Student: Which surface does this nanobody cover?

Tutor: A patch of strands and adjoining loops on an (S)-ureidoglycine aminohydrolase cupin domain-containing protein. All structures and binding effects here are model predictions, so experiments might disagree.

Student: The target is: MKNDQSRLVRIDAGPMKNPVPGKPRRPLSGDAAFRTVTAFEGNGGKAEAGVWESTAGVFQSNTTGYIEFGYIVEGSARLVDPDGTVHELTVGEAFVMPEGYTGRWEVDQFVKKIYFITRM

The starting nanobody is: QVQLQESGGGLVQPGGSLRLSCAASGFTSSDYWMYWVRQAPGEGREWVSVIWVLDGSTYYADSVKGRFTIARDNVKNTLYLLMDSLKSDDTAVYYCAAGPASSAAFGLIDHWGQGTQVTVSS

Modelled complex:
Amino acid sequence: MKNDQSRLVRIDAGPMKNPVPGKPRRPLSGDAAFRTVTAFEGNGGKAEAGVWESTAGVFQSNTTGYIEFGYIVEGSARLVDPDGTVHELTVGEAFVMPEGYTGRWEVDQFVKKIYFITRM
Amino acid sequence: QVQLQESGGGLVQPGGSLRLSCAASGFTSSDYWMYWVRQAPGEGREWVSVIWVLDGSTYYADSVKGRFTIARDNVKNTLYLLMDSLKSDDTAVYYCAAGPASSAAFGLIDHWGQGTQVTVSS
Repeated sequence: MKNDQSRLVRIDAGPMKNPVPGKPRRPLSGDAAFRTVTAFEGNGGKAEAGVWESTAGVFQSNTTGYIEFGYIVEGSARLVDPDGTVHELTVGEAFVMPEGYTGRWEVDQFVKKIYFITRM
Repeated sequence: QVQLQESGGGLVQPGGSLRLSCAASGFTSSDYWMYWVRQAPGEGREWVSVIWVLDGSTYYADSVKGRFTIARDNVKNTLYLLMDSLKSDDTAVYYCAAGPASSAAFGLIDHWGQGTQVTVSS
């Protein structure tokens, strides 16, 4: 049932229930498959929190129009900035992709994150 | 600009069928997802079915699997939702939506239709 608007919303990073499938818009290699569960939507649809996961692949990020906070809960990935700087991300590591970030994800096997996004 | 317009909603008895349509225009490429998303009164939005326009792959939420069929007519640029074996729990406003393939279900859906009401009652 829908939660009362004045109540805490918890994010369950365990096995996904009814995930929405996805694919990278800009794949670079491999056949990464995304799965996403939305746990919270607020601020008139501009704010969202949930859980996202990807299988192996390399694909570009593009956060035009939004800012993303992410926290790795399973697996690992690299985020590579446009200047080539590599950020290794493993369980327990957090990141922010500022609005307009255009780095790439490199996923060797699998990665799962909790995320919060806000649209500009 | 992208425009989405739903039609085909209505009142139907349990066990009945409906076909929803979504006229779509203004897309400049095929690398996007199209969705049927529903919202019952006082409830959050629930995805129902999705199609990857580029390759035609289709997916269904567990609650509708086996009863609903998503289809797209590429010539008319129209998305359909064929709903069979309707139940009272299917009562909702049904939205056509579209967004990029890259991430979160609702937060990155860029375009929404106005919705069409489906009411299943005896």

Numbering runs sequentially along each chain. What does trial 1, D31Y/S102D, do?

Tutor: It outperforms the start in silico and becomes the incumbent, the design to build on. In CDR1, position 31 trades its salt bridge with target R25 for packing against target P24, R25 and P27 and a hydrogen bond to P24's backbone. In CDR3, D102 now pairs with R25 and bonds to target K23's backbone. The pose also shifts, and neither mutation earns sole credit.

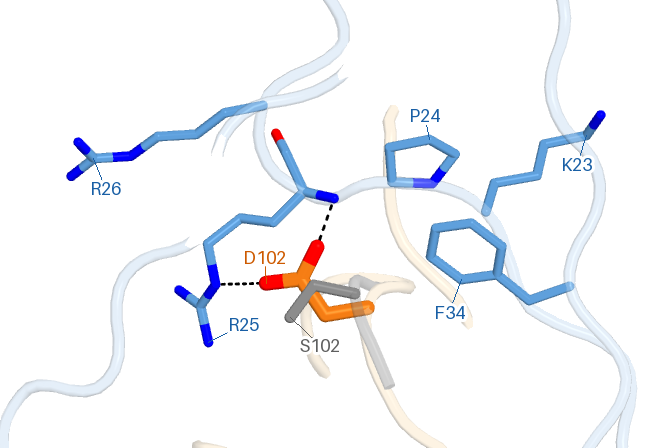
S102D near target K23, P24 and R25, with the old side chain gray, the new orange and target residues blue. These views use one predicted model apiece and draw its polar contacts as dashes; the text goes by what most predictions agree on, which may be fewer bonds.

Student: And Y31P/F106Y?

Tutor: It scores far below the incumbent, with no reliable pose to interpret. Proline removes the aromatic ring and constrains the backbone, which may hurt, but the mutations aren't separated.

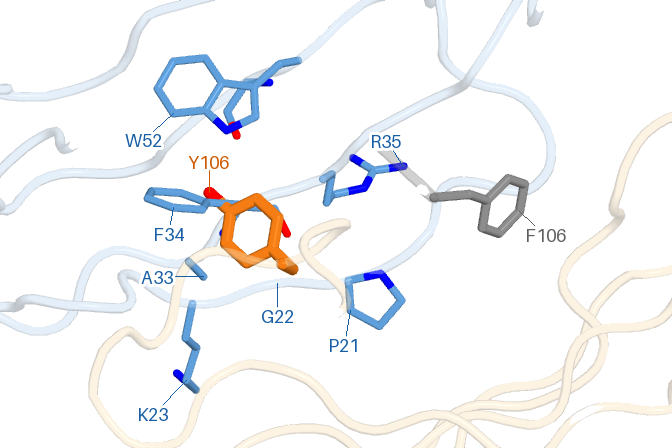
F106Y laid onto the earlier pose, near target K23, F34 and W52.

Student: What about F106R alone?

Tutor: That is predicted to be severely damaging. Again the binder's placement is uncertain, so contacts can't explain it. Position 106 may prefer an aromatic ring to a flexible positive charge.

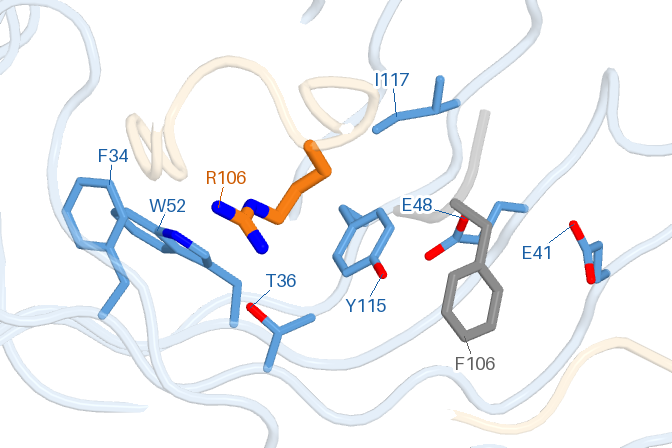
F106R laid onto the earlier pose, near target E41, E48 and Y115.

Student: How does D102E/G107A fare?

Tutor: It is expected to be a stronger binder, and both mutations stay. E102 exchanges the aspartate's contacts for a hydrogen bond to target N62's backbone. A107 keeps its backbone bond to target R119 and adds bonding and packing with target E48. Its methyl may help seat the loop.

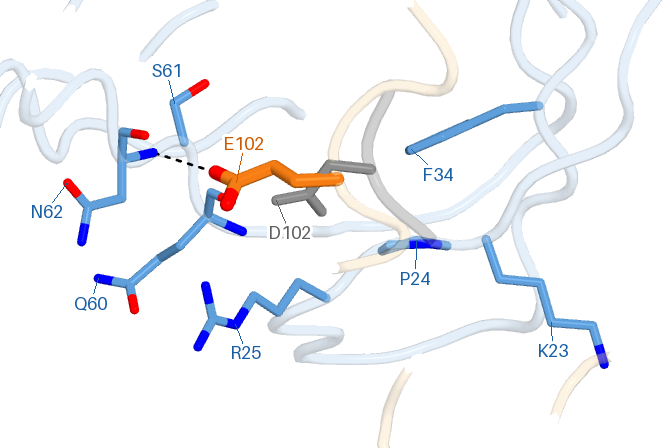
D102E near target K23, R25 and N62.

Student: What happens with Y35V/E102W?

Tutor: It underperforms badly in silico. Binder Y35 only grazes target V20, and valine finds no lasting partner. W102 bonds to the backbone of target P21 instead of N62, while binder Y31, W33 and W47 each lose some packing. The size changes may disturb the wider fit.

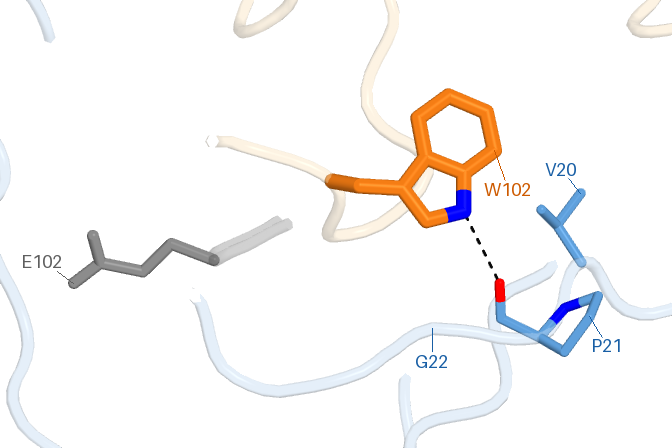
E102W near target V20, P21 and G22, with the old binder laid onto the new pose.

Student: And W33L?

Tutor: It is expected to be a weaker binder. Tryptophan lies against target P21, G22 and K23, which leucine hardly reaches. This stretch seems to need a broad, flat partner.

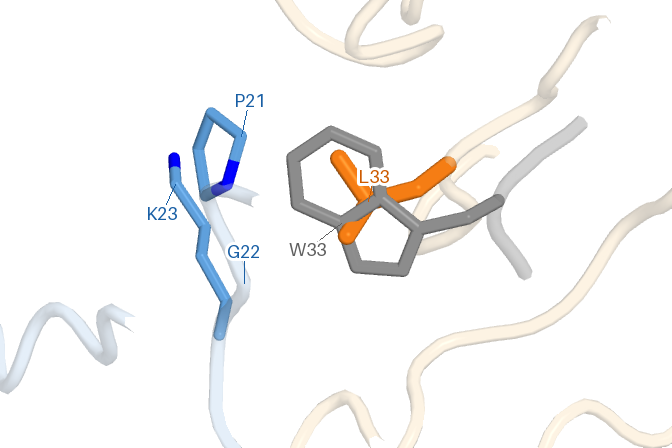
W33L beside target P21, G22 and K23.

Student: Where does Y59M/A105L land?

Tutor: It scores below the incumbent. M59 in CDR2 still meets target P21, and L105 extends alanine's contact with target Y115 to E48 and I117. The contacts don't explain the drop, though a ring may suit proline better than methionine does.

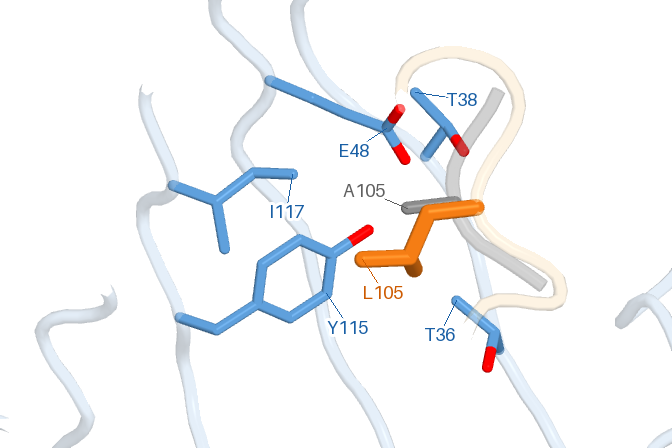
A105L near target E48, Y115 and I117.

Student: What of P100N/F106Y?

Tutor: The pair is predicted to be tolerated, without gain, so the incumbent stays. N100 still rests on target R25 and adds a backbone hydrogen bond to it. Y106 reproduces phenylalanine's contacts with target T38, E41 and E48. That casts suspicion on Y31P in trial 2, although the background differs.

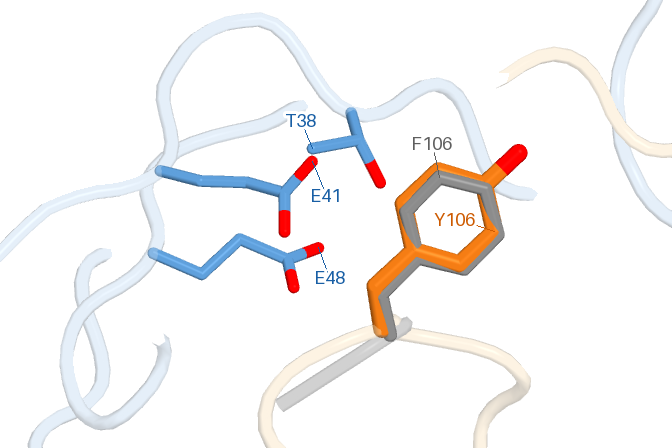
F106Y near target T38, E41 and E48.

Student: And W52E/A101D?

Tutor: It scores about level and isn't kept. Binder position 52 retains its packing on target K23 and adds a salt bridge, while 101 remains peripheral. The cost of stripping water from the charges may offset their attraction, and binder Y31 also slips off target P27.

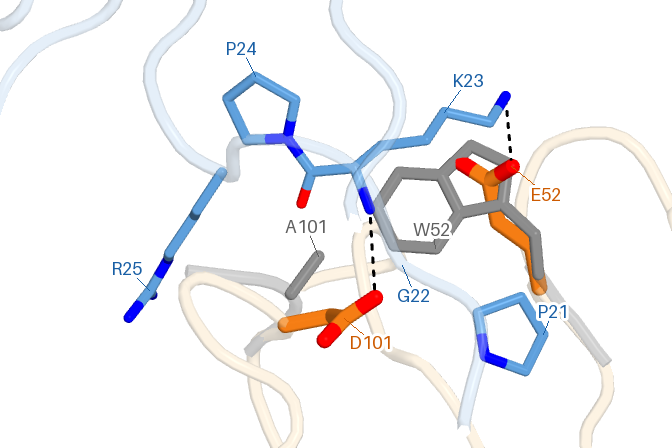
W52E/A101D near target K23, P24 and R25.

Student: What does W33T do?

Tutor: It is predicted to be damaging. Threonine makes no stable target contact. Binder W52 picks up target P21 and G22, apparently without fully compensating. As with leucine, a smaller side chain seems unable to replace the ring.

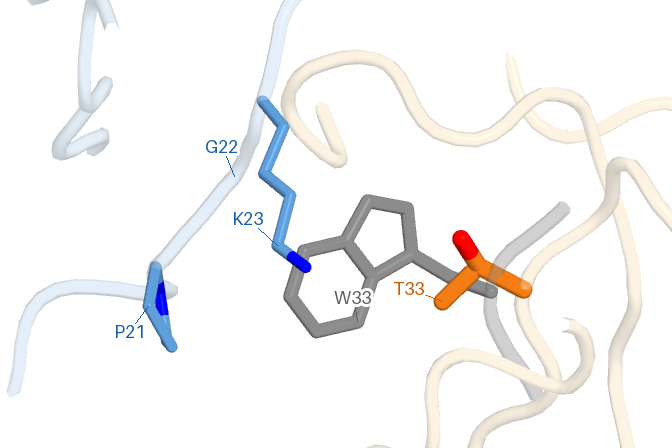
W33T beside target P21, G22 and K23.

Student: How about Y59V/P100E?

Tutor: This trial underperforms in silico. E100 adds a salt bridge and a backbone hydrogen bond to target R25, and V59 still touches target P21, so neither offers an obvious cause. Losing the ring at 59 may matter, as may binder Y31's lost contact with target P27.

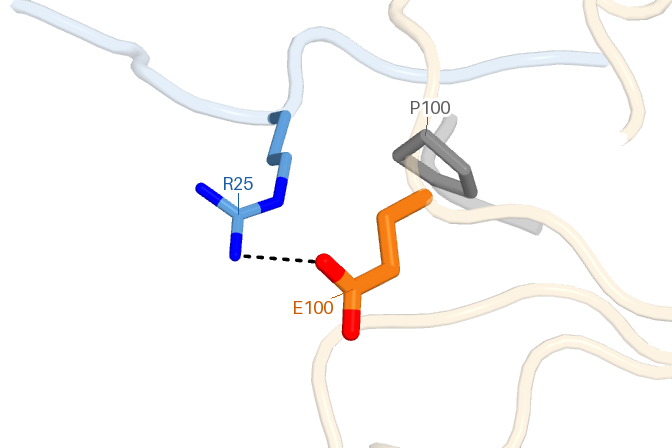
P100E beside target R25.

Student: And A105R?

Tutor: It is predicted to be advantageous and is carried forward. Alanine touches only target Y115, whereas arginine also lies along target T36 and E48 and forms a salt bridge with E68. Its reach and charge pairing apparently outweigh repulsion from nearby target K113.

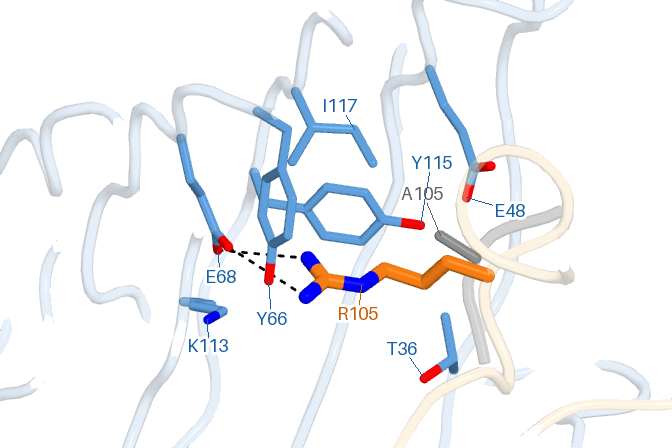
A105R among target T36, E48, E68, K113 and Y115.

Student: What comes of A104N/L108N?

Tutor: A much weaker binder is expected. N104 keeps contact with target V20, adds G22 and hydrogen-bonds to T36. N108 gains a backbone bond to target R25 but gives up leucine's packing on target Y66 and I117. Uncovering that hydrophobic patch could be costly, as could extra bulk at 104.

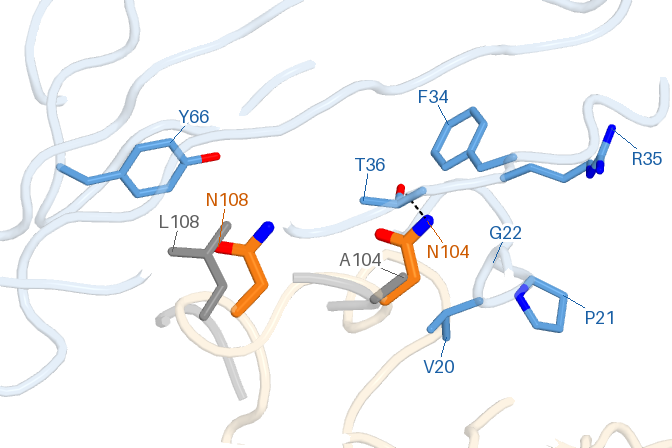
A104N/L108N near target V20, G22, T36 and Y66.

Student: And Y59R/E102V?

Tutor: It scores far below the incumbent. R59 stays against target P21. In the incumbent, E102 now has a backbone bond to target K23 and lies against P24, R25 and F34; valine keeps only R25. Its branching may distort CDR3, since binder F106 also leaves target T38, but Y59R could share the blame.

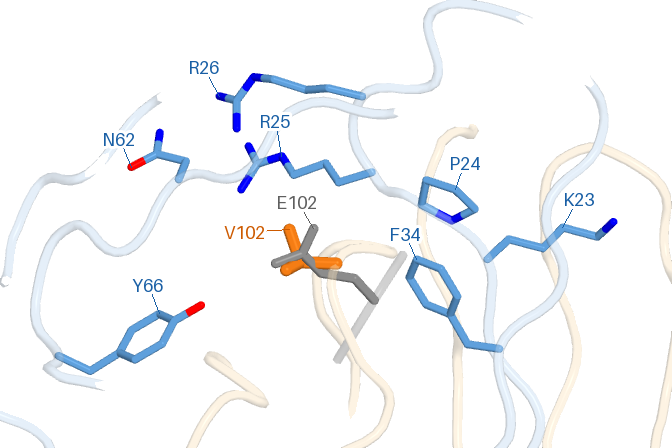
E102V near target K23, P24, R25 and F34.

Student: How does V50T/Y59Q compare?

Tutor: It underperforms in silico. Both positions still touch target P21, but polar groups probably suit that nonpolar ring less well. Binder Y31 also loses its packing on target R25.

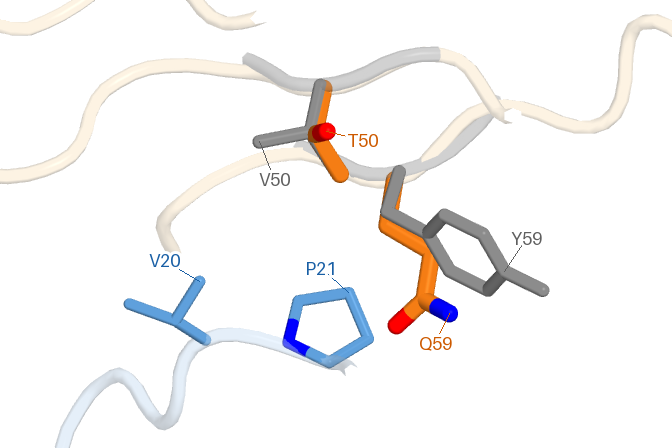
V50T/Y59Q beside target V20 and P21.

Student: What about A101G/A104G?

Tutor: It scores above the incumbent and replaces it. G101 largely lets go of target R25, and G104 swaps packing on target V20 for a backbone hydrogen bond to T38. Binder S103 gains a bond to target P21's backbone. Glycine's flexibility may let CDR3 settle better, though neither mutation is tested alone.

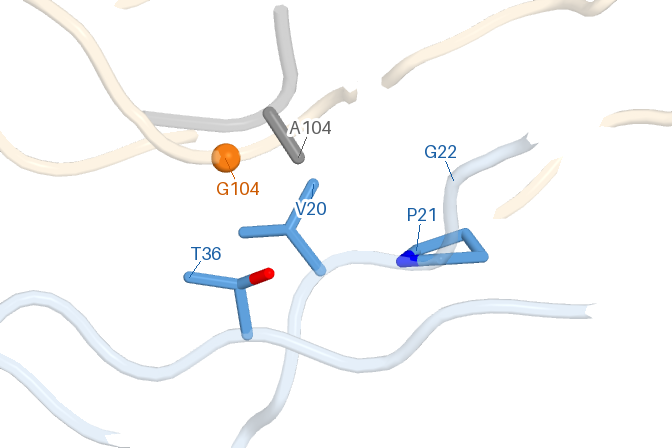
A104G near target V20, P21, G22 and T36.

Student: Which design is best overall?

Tutor: The one carrying D31Y/A101G/S102E/A104G/A105R/G107A. It is expected to be a far stronger binder than the start, and its interface is confidently predicted: QVQLQESGGGLVQPGGSLRLSCAASGFTSSYYWMYWVRQAPGEGREWVSVIWVLDGSTYYADSVKGRFTIARDNVKNTLYLLMDSLKSDDTAVYYCAAGPGESGRFALIDHWGQGTQVTVSS

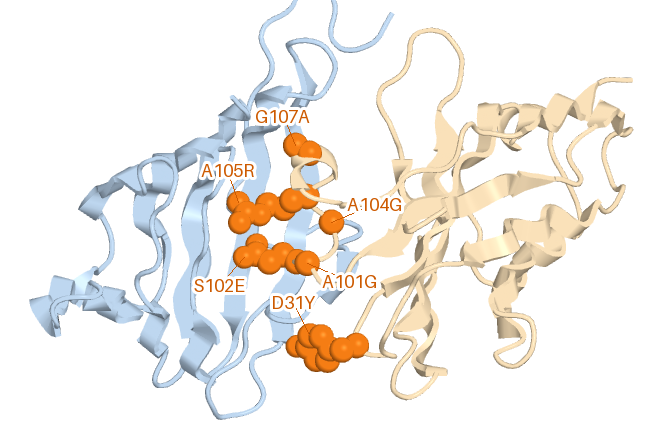
The final complex, with the target pale blue, the binder pale orange and side chains that differ from the start as orange spheres.

Student: So what does this target want from a binder?

Tutor: The predictions favor aromatic rings along its proline-rich stretch: binder W33 over target P21 to K23, supported by binder Y31, W47 and probably Y59. Every replacement of Y59 underperforms, though always alongside another mutation.

In CDR3, they favor arginine at 105 reaching target E68, an aromatic at 106, and leucine at 108 against target Y66 and I117. Paired mutations also point to glutamate at 102 and small residues at 101, 104 and 107, with the last two bonding to the target through their backbones.

They argue against shrinking 33 or putting arginine at 106 and, less certainly, against proline at 31, tryptophan or valine at 102, and a polar residue at 108. An added salt bridge does not guarantee a predicted gain.